Designing a minibinder against a DUF4262 domain-containing protein

The target is a DUF4262 domain-containing protein from Hyphomonadaceae.

Target sequence: MAHREYNQFEQQMFTNIREHGWHGMHVFDPDGLTPSFTYSVGFSTTLNAPEFIIFGLSSKLMHSILWEVFRQLKNAQAVEQGQRWHGLLEGFTCVSMHATHEDLFKEYATSAGWYWKETGHEGHPEVCQLIWPGAQQGLFPWEQGCVQDVIDAQPQLWG

Starting binder: MRKPIAIFPDKSDNGKVQGILYTDANGEERVITGDFEDNDESIEFLRRVFPDVLTDEQFERLLDNAFGR

Modelled complex:
């Protein structure tokens, strides 16, 4: 099997996954036209669990949330469709949904797809979108009355 | 339209950045690696190393996303 040398990005990803169990990717639009997001690489191989993607919060907060998801998955937290999550956002429950968007690995979780194949797997890893409710009303994007800012911050990659 | 930019946060999550992945004007992926903090030295370095001149607004978005502002 022919292997090329890995570049610095790929080497850092492997190092982070080996040393800490996962690698975080934060992605933003420099023009500010689409919401930023953070996703995991390595949950799938380290924990045999879905990768997670979250939109529309600060990069620091989203990274911290995915660390807590990693820790809860490590402690056998179940991931069913519509799973409710506690302890991720102070005072609020989050919800995860399996992501089914046709461009999931082209436009969003690109590095998670790459890593899955590079580590010898067929197809793509499972990915869940973690969804947060608006702080004012406690409403999720699918609930009637949810303010548009909360909806617009969280593109729907599920359903 | 510019392609999205990816940030590699430090695992300690103390506001540090391990690297930035972006696409240059020729469509080639580039990586800037380092140990960047939200301070004048890192900010001046980042402003100098991008192959394309970011607008002030775009650069502020980079700082917001890199350092969790």
């Amino acid at each position: 099997m022919a292997h090329r040398e890995y570049n610095q990005f790929e080497q850092q990803m492997f190092t982070n996954i080996r040393e800490h169990g996962w690698h975080g990717m934060h992605v933003f639009d420099p023009d500010g036209l689409t919401p930023s997001f953070t996703y995991s690489v390595g949950f799938s191989t380290t924990l045999n669990a879905p990768e997670f993607i979250i939109f529309g919060l600060s990069s620091k907060l989203m990274h911290s949330i995915l660390w807590e998801v990693f820790r809860q998955l490590k402690n056998a937290q179940a991931v069913e469709q519509g799973q409710r999550w506690h302890g991720l956002l102070e005072g609020f429950t989050c919800v995860s949904m399996h992501a089914t968007h046709e461009d999931l690995f082209k436009e969003y979780a690109t590095s998670a797809g790459w890593y899955w194949k590079e580590t010898g797997h067929e197809g793509h890893p499972e990915v869940c979108q973690l969804i947060w409710p608006g702080a004012q009303q406690g409403l999720f994007p699918w609930e009637q009355g949810c303010v548009q800012d909360v909806i617009d911050a969280q593109p729907q990659l599920w359903g | 339209m510019r392609k999205p930019i990816a940030i590699f946060p430090d695992k300690s999550d103390n506001g540090k950045v391990q690297g930035i992945l972006y696409t240059d004007a020729n469509g080639e992926e580039r990586v800037i690696t380092g140990d960047f903090e939200d301070n004048d030295e890192s900010i001046e370095f980042l402003r100098r190393v991008f192959p394309d001149v970011l607008t002030d607004e775009q650069f502020e978005r980079l700082l917001d996303n890199a350092f969790g502002r």

All structures here are computed models of binder and target, and every outcome is a prediction from them, not a measurement.

Candidate 1. Gln18→Ile + Asn65→His greatly reduces predicted binding, and no reliable complex emerges. In the starting design, binder Gln18 hydrogen-bonds to target Asn16 from the second strand, and helical Asn65 to target His26. Isoleucine cannot make such a side-chain bond and histidine is bulkier than asparagine, so either could be responsible. The starting binder remains the working design.

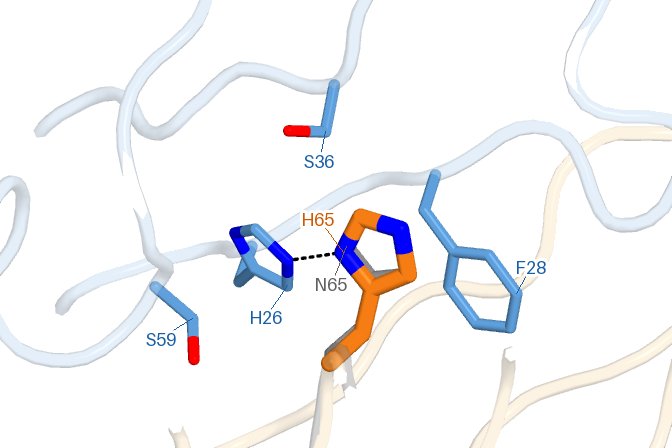
Asn65→His near target His26, Phe28 and Ser59, with the old side chain gray, the new one orange and target residues blue. Only one of the repeated predictions is pictured each time, with dashes for its possible hydrogen bonds; the text follows the consensus of the predictions, so the two can differ.

Candidate 2. Pro4→Arg + Ile7→Leu + Ser12→Asp leaves predicted binding about the same. The loop proline only grazes the target, whereas arginine lies against target Val27, Phe28 and Phe37 and hydrogen-bonds to the Glu107 backbone. Binder Leu7 keeps isoleucine's contacts, and Asp12 finds no steady partner. Binder Gly68 loses its bond to target Ser59, perhaps offsetting the gain. Nothing is kept.

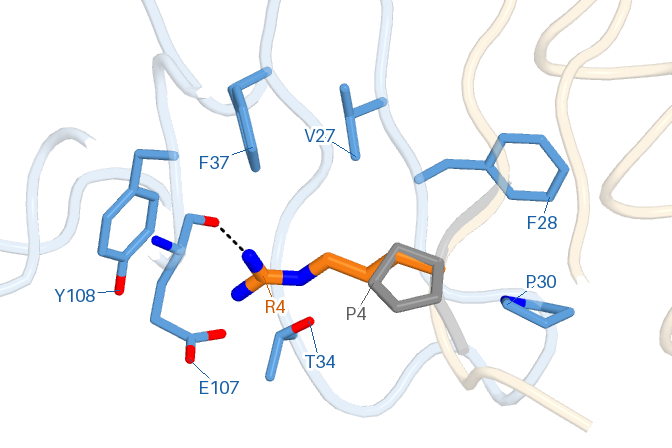
Pro4→Arg with target Val27, Phe28, Phe37 and Glu107.

Candidate 3. With Asn65→Gly + Phe67→Leu, predicted binding falls sharply and the binder has no dependable placement. Binder Phe67 hardly meets the target, so suspicion falls on position 65. Glycine removes the side chain that contacts target His26 and Phe28, and it tends to loosen a helix. Both replacements are dropped.

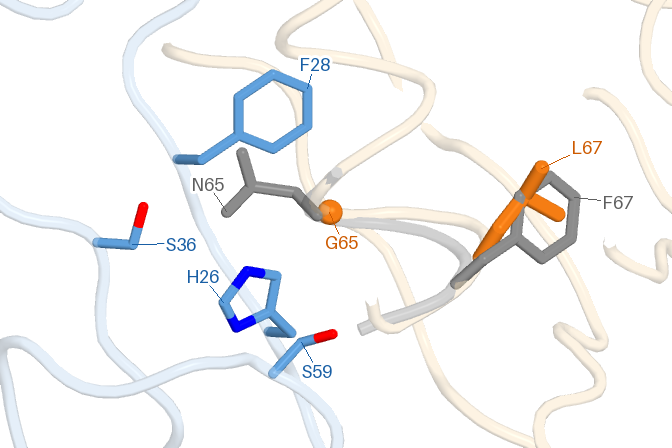
Asn65→Gly + Phe67→Leu beside target His26, Phe28 and Ser59.

Candidate 4. Leu21→Tyr + Arg61→Leu makes no appreciable difference to predicted binding. On the second strand, tyrosine rests on target Phe9 as leucine did. In the helix, Leu61 still touches target Pro30 but gives up arginine's bond to that backbone and its contacts with Phe28, Asp31 and Gly32. Those contacts may be dispensable, or the tyrosine may compensate. The working design stands.

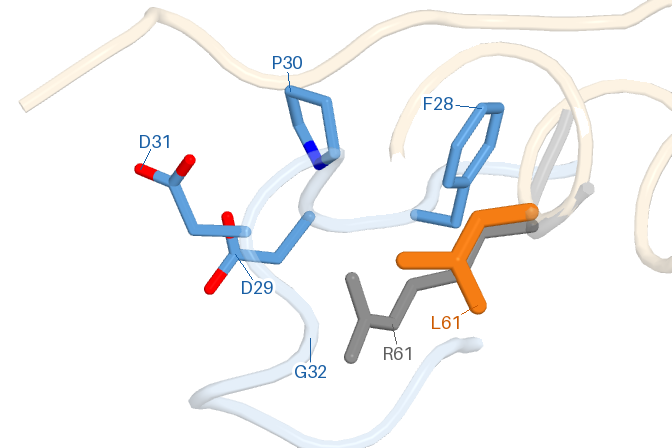
Arg61→Leu against target Phe28, Pro30, Asp31 and Gly32.

Candidate 5. Ile7→Glu + Asp13→Thr strongly reduces predicted binding, leaving no credible complex. Binder Ile7, on the first strand, pairs backbone to backbone with target His26 while its side chain covers His26 and Phe28. A charge is probably costly against those rings. Loop residue Asp13 only brushes the target, making it the less likely cause. Neither replacement stays.

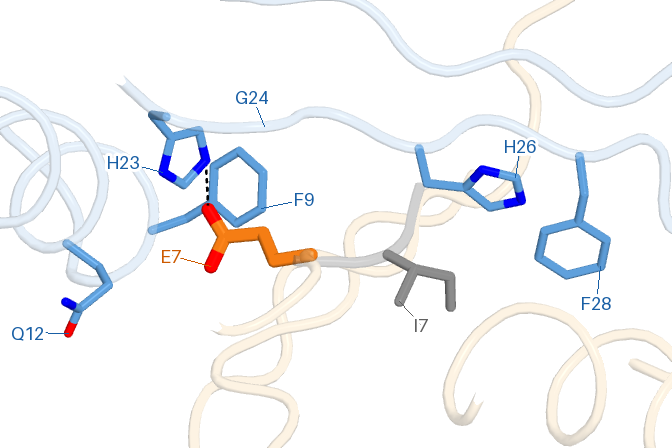
Ile7→Glu near target His26 and Phe28.

Candidate 6. For Ile7→Pro + Phe8→Arg, predicted binding is much reduced and the docking is uncertain. Proline lacks the backbone NH used in strand pairing. Next door, arginine puts a charge where binder Phe8 sat among target Phe9, His23 and Met25. Either could disrupt the strand's fit, and the pair is discarded.

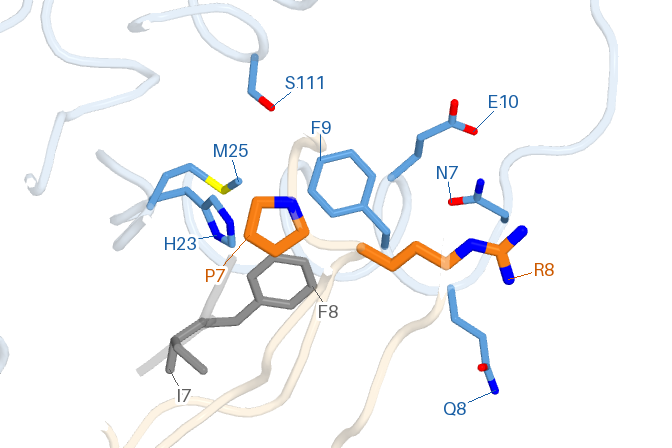
Ile7→Pro + Phe8→Arg, overlaid on the working design's pose, with target Phe9, His23 and Met25.

Candidate 7. Lys11→Glu + Asp64→Asn + Phe67→Tyr cuts predicted binding heavily. In the binder loop, Glu11 keeps the backbone bond to target Trp67 and adds a bond to His20, but leaves Asn16. Helix positions 64 and 67 have little target contact before or after, and binder Asn65 even gains a bond to target Ser36. These contacts do not explain the drop. All three are rejected.

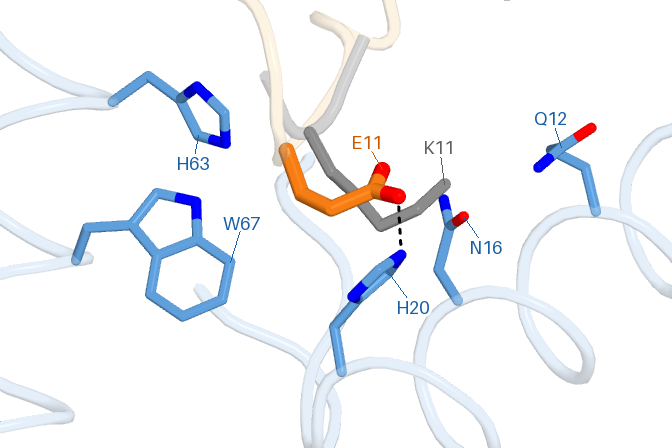
Lys11→Glu among target Asn16, His20 and Trp67.

Candidate 8. Ile5→Val + Ala6→Leu lowers predicted binding substantially. Binder Val5 still pairs with the backbone of target Phe28, but the shorter side chain misses Pro30. Leu6 now presses on target Val27, while binder Arg61 loses contact with target Phe28 and Pro30, and binder Gly68 with target Ser59. Reshaping the first strand may shift the helix too. The working design is retained.

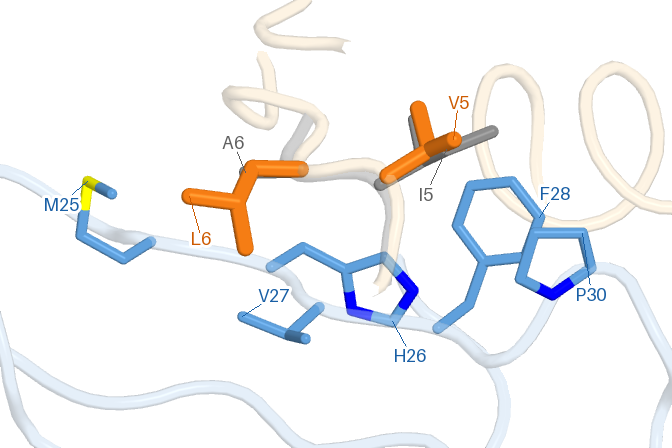
Ile5→Val + Ala6→Leu along target Val27, Phe28 and Pro30.

Candidate 9. After Leu62→Arg + Asn65→Pro, predicted binding is far weaker, with no trustworthy binding mode. Both original helix residues lean on target Phe28. Arginine brings charge to that hydrophobic contact, while proline is likely to distort the helix and cannot supply the side-chain bond to target His26. Neither is carried forward.

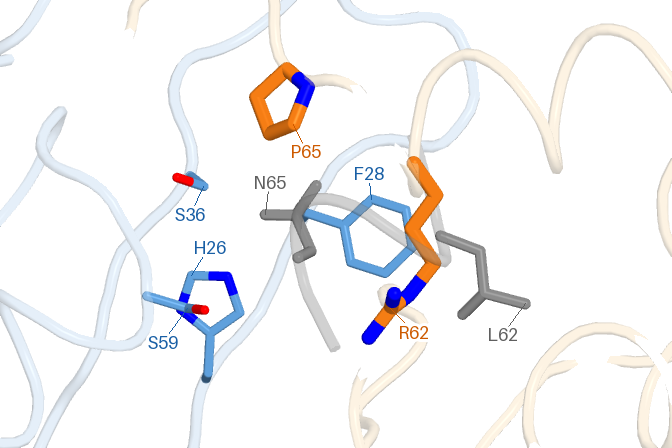
Leu62→Arg + Asn65→Pro, superimposed on the working design's pose, with target His26, Phe28 and Ser59.

Candidate 10. Pro4→Arg + Val31→Ser improves predicted binding. Binder Arg4 again spans target Val27, Phe28 and Phe37 and bonds to the Glu107 backbone, as suits a long chain with a polar tip. Ser31, on the third strand, keeps valine's contact with target Phe9. Binder Pro9 picks up target Gly24, and binder Arg2 leaves target Pro30. Arg4 brought no net gain in candidate 2, so the credit goes to the pair, which enters the working design.

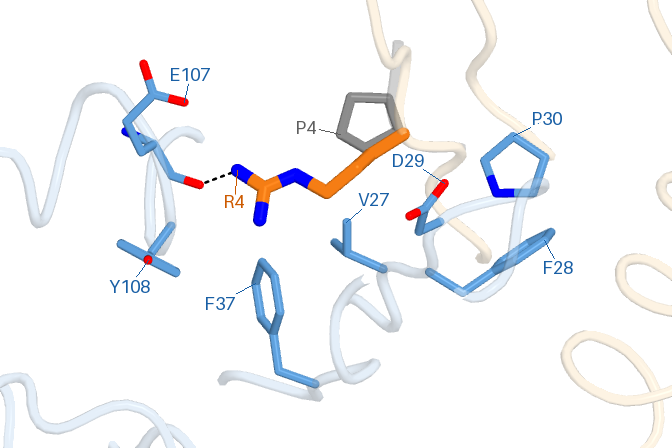
Pro4→Arg alongside target Val27, Phe28, Phe37 and Glu107.

Candidate 11. Arg2→Ile + Gln58→Leu brings a steep reduction in predicted binding. In the working design, loop residue Arg2 forms a salt bridge with target Asp29, and helical Gln58 hydrogen-bonds to target Asp31. Both interactions vanish, though Leu58 still touches target Pro30, and several other contacts slip. This acidic target loop seems to prefer some polar partnership. The pair is set aside.

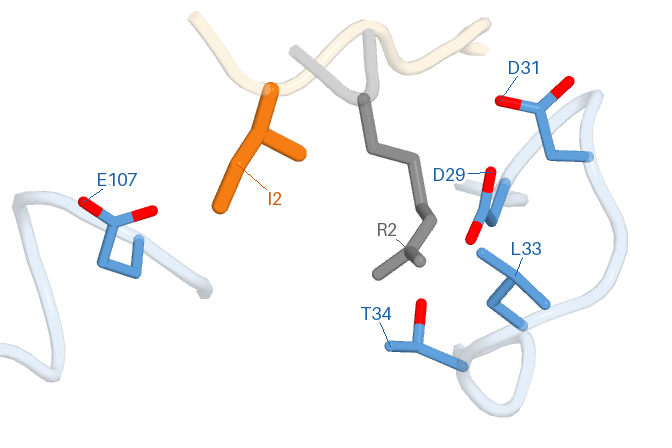
Arg2→Ile near target Asp29 and Asp31.

Candidate 12. Ile7→Ala + Asn65→Ile leaves predicted binding severely reduced and the complex poorly defined. Both binder positions face target His26 and Phe28. Alanine offers little surface to cover them, and isoleucine cannot reproduce asparagine's side-chain hydrogen bond. Every replacement of Asn65 so far has accompanied a collapse, though always alongside another change. Both are dropped.

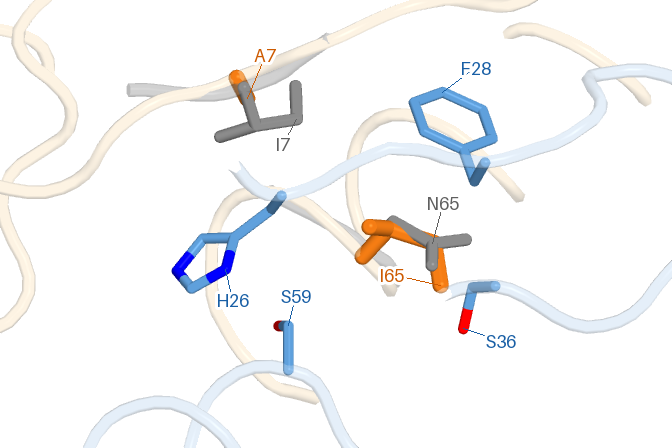
Asn65→Ile + Ile7→Ala beside target His26 and Phe28.

Candidate 13. With Ile7→Leu + Lys11→Pro, predicted binding is improved. Leu7 preserves the strand contacts, and Pro11, like lysine, touches target Asn16 and His20 and bonds through its backbone to Trp67. What changes is farther along the loop: binder Asp13 leaves target His63, and binder Asn14 now hydrogen-bonds to it and to the target Lys60 backbone. Proline may hold the loop in a useful shape, though its effect is not isolated. Both join the working design.

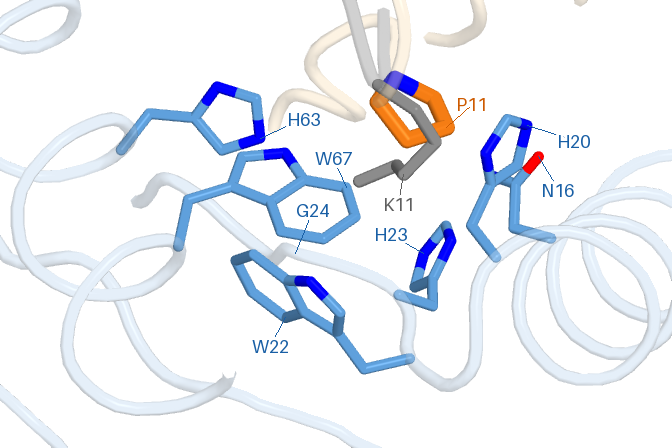
Lys11→Pro with target Asn16, His20 and Trp67.

Candidate 14. Pro9→Asp + Leu62→Tyr markedly reduces predicted binding. Binder Asp9 gains a backbone bond to target Gly24 but loses proline's packing against Gly24 and His63, and binder Asn14 loses its bond to target His63. Tyr62 still meets target Phe28, while binder Arg61 no longer does. A poorly accommodated charge or an oversized ring could outweigh the new bond. Neither is adopted.

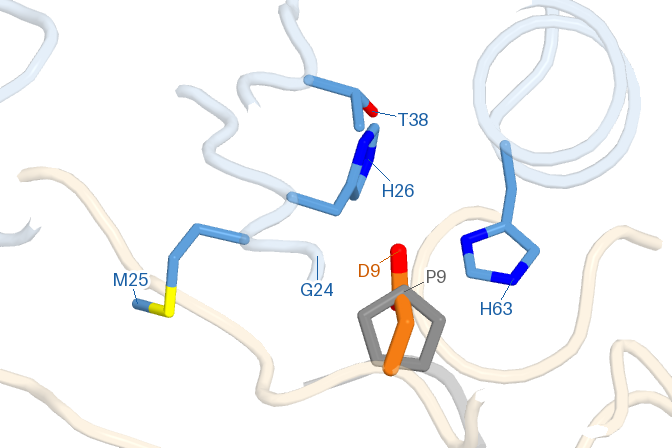
Pro9→Asp between target Gly24 and His63.

Candidate 15. Arg4→Lys + Leu62→Met leaves predicted binding essentially unchanged. Lysine stays on target Val27 and Phe28 and reaches Asp29, giving up Phe37 and the Glu107 bond. Methionine maintains leucine's contact with target Phe28. These like-for-like replacements appear tolerated, but the working design keeps Arg4 and Leu62.

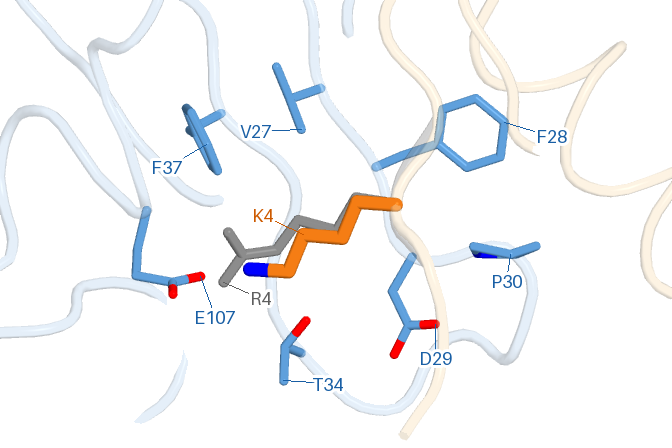
Arg4→Lys near target Val27, Phe28, Asp29, Phe37 and Glu107.

Candidate 16. Arg2→Pro + Ser12→Asp + Thr55→Asp has little effect on predicted binding. Binder Arg2 by now only skims target Asp31, and proline settles against Asp29, so arginine does not seem essential here. Asp12 gains a hydrogen bond to target His20, binder Arg61 loses target Phe28, and loop position 55 has no steady contact either way. None is kept.

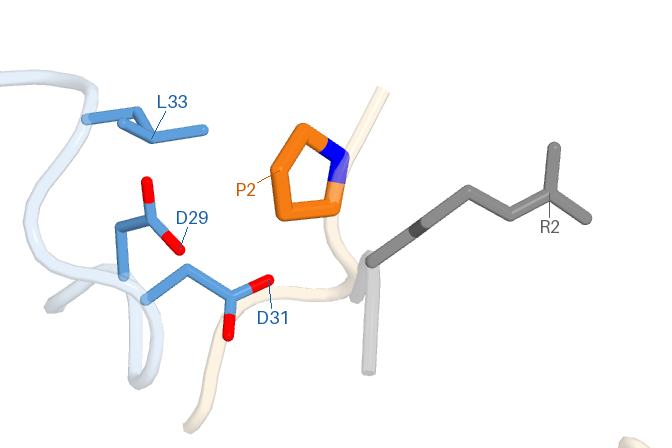
Arg2→Pro beside target Asp29 and Asp31.

Candidate 17. Phe8→Met + Ser12→Asp + Pro51→Ala yields improved predicted binding. Methionine retains the ring's contacts with target Phe9, Gln12, His23 and Met25 and adds Met13, perhaps because a flexible chain fits the pocket better. Binder Asp12 bonds to target His20, and the backbone of binder Phe67 to target Lys60. Loop residue Ala51 makes no steady contact. The His20 bond came without a gain in candidate 16, which points toward Met8 without proving it. All three enter the working design.

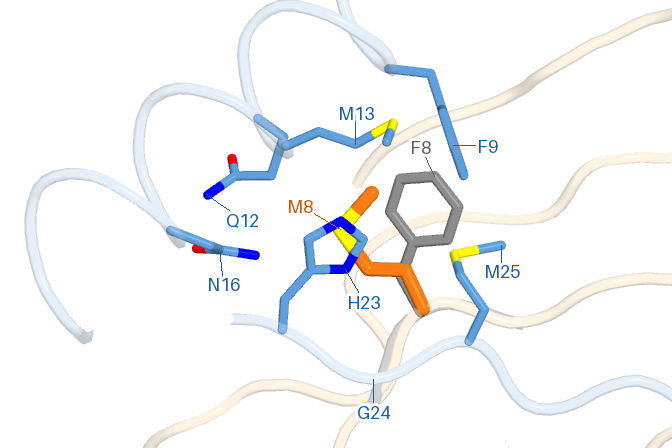
Phe8→Met among target Phe9, Gln12, Met13, His23 and Met25.

Candidate 18. Under Leu7→Val + Asn14→Phe, predicted binding holds roughly steady. Val7 keeps the backbone pairing with target His26 but loses the side-chain packing. Phe14 trades asparagine's hydrogen bonds to target Lys60, His63 and Ser64 for packing along Ser59, Lys60 and His63. Binder Pro11 and Asp12 gain contacts while Pro9 and Phe67 lose theirs, so the changes may cancel. The working design stays as it is.

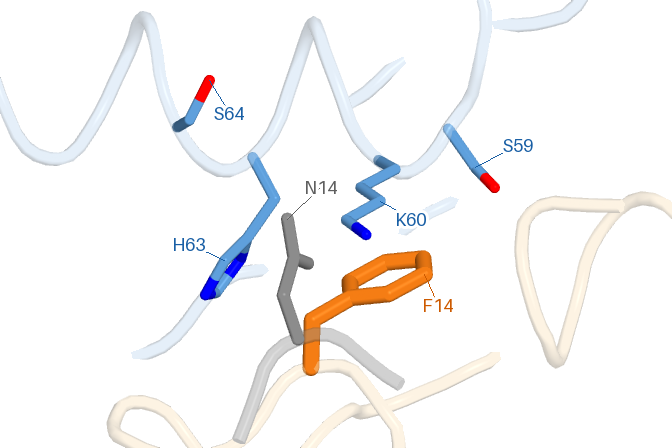
Asn14→Phe against target Ser59, Lys60, His63 and Ser64.

The best design overall is candidate 17, carrying Pro4→Arg + Ile7→Leu + Phe8→Met + Lys11→Pro + Ser12→Asp + Val31→Ser + Pro51→Ala. Its predicted binding is greatly improved over the start, and its interface is modeled with confidence.

Final binder: MRKRIALMPDPDDNGKVQGILYTDANGEERSITGDFEDNDESIEFLRRVFADVLTDEQFERLLDNAFGR

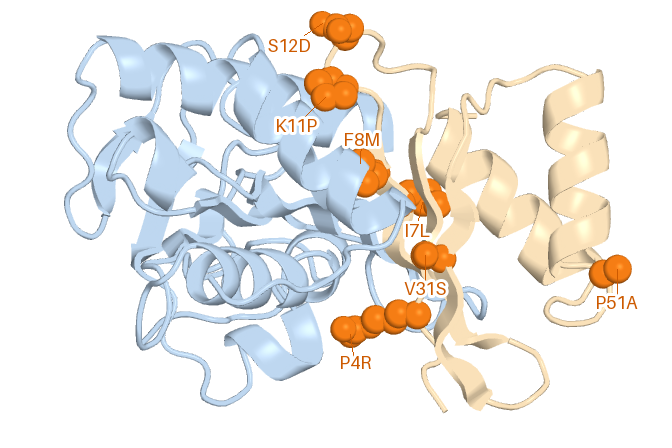
The final complex, with the target pale blue, the binder pale orange and side chains that differ from the start as orange spheres.

Since replacements always came in groups, these preferences are inferences. The predictions favor a binder strand paired with target His26 and Phe28, with isoleucine at binder position 5, a branched hydrophobic residue at 7, methionine at 8 and proline at 9. Position 4 suits a long, basic side chain. In the following loop, they favor proline at 11 and aspartate at 12 by target His20, while 14 can meet target His63 with either asparagine or phenylalanine.

On the helix, they favor Gln58 toward target Asp31, leucine or methionine at 62 against target Phe28, and Asn65 bonded to target His26. Binder positions 2, 21, 31 and 61 appear more forgiving. They disfavor charge at binder positions 7 to 9 or 62, proline or alanine at 7, tyrosine at 62, replacing Asn65, and stripping both polar partners from the target's Asp29 to Asp31 loop.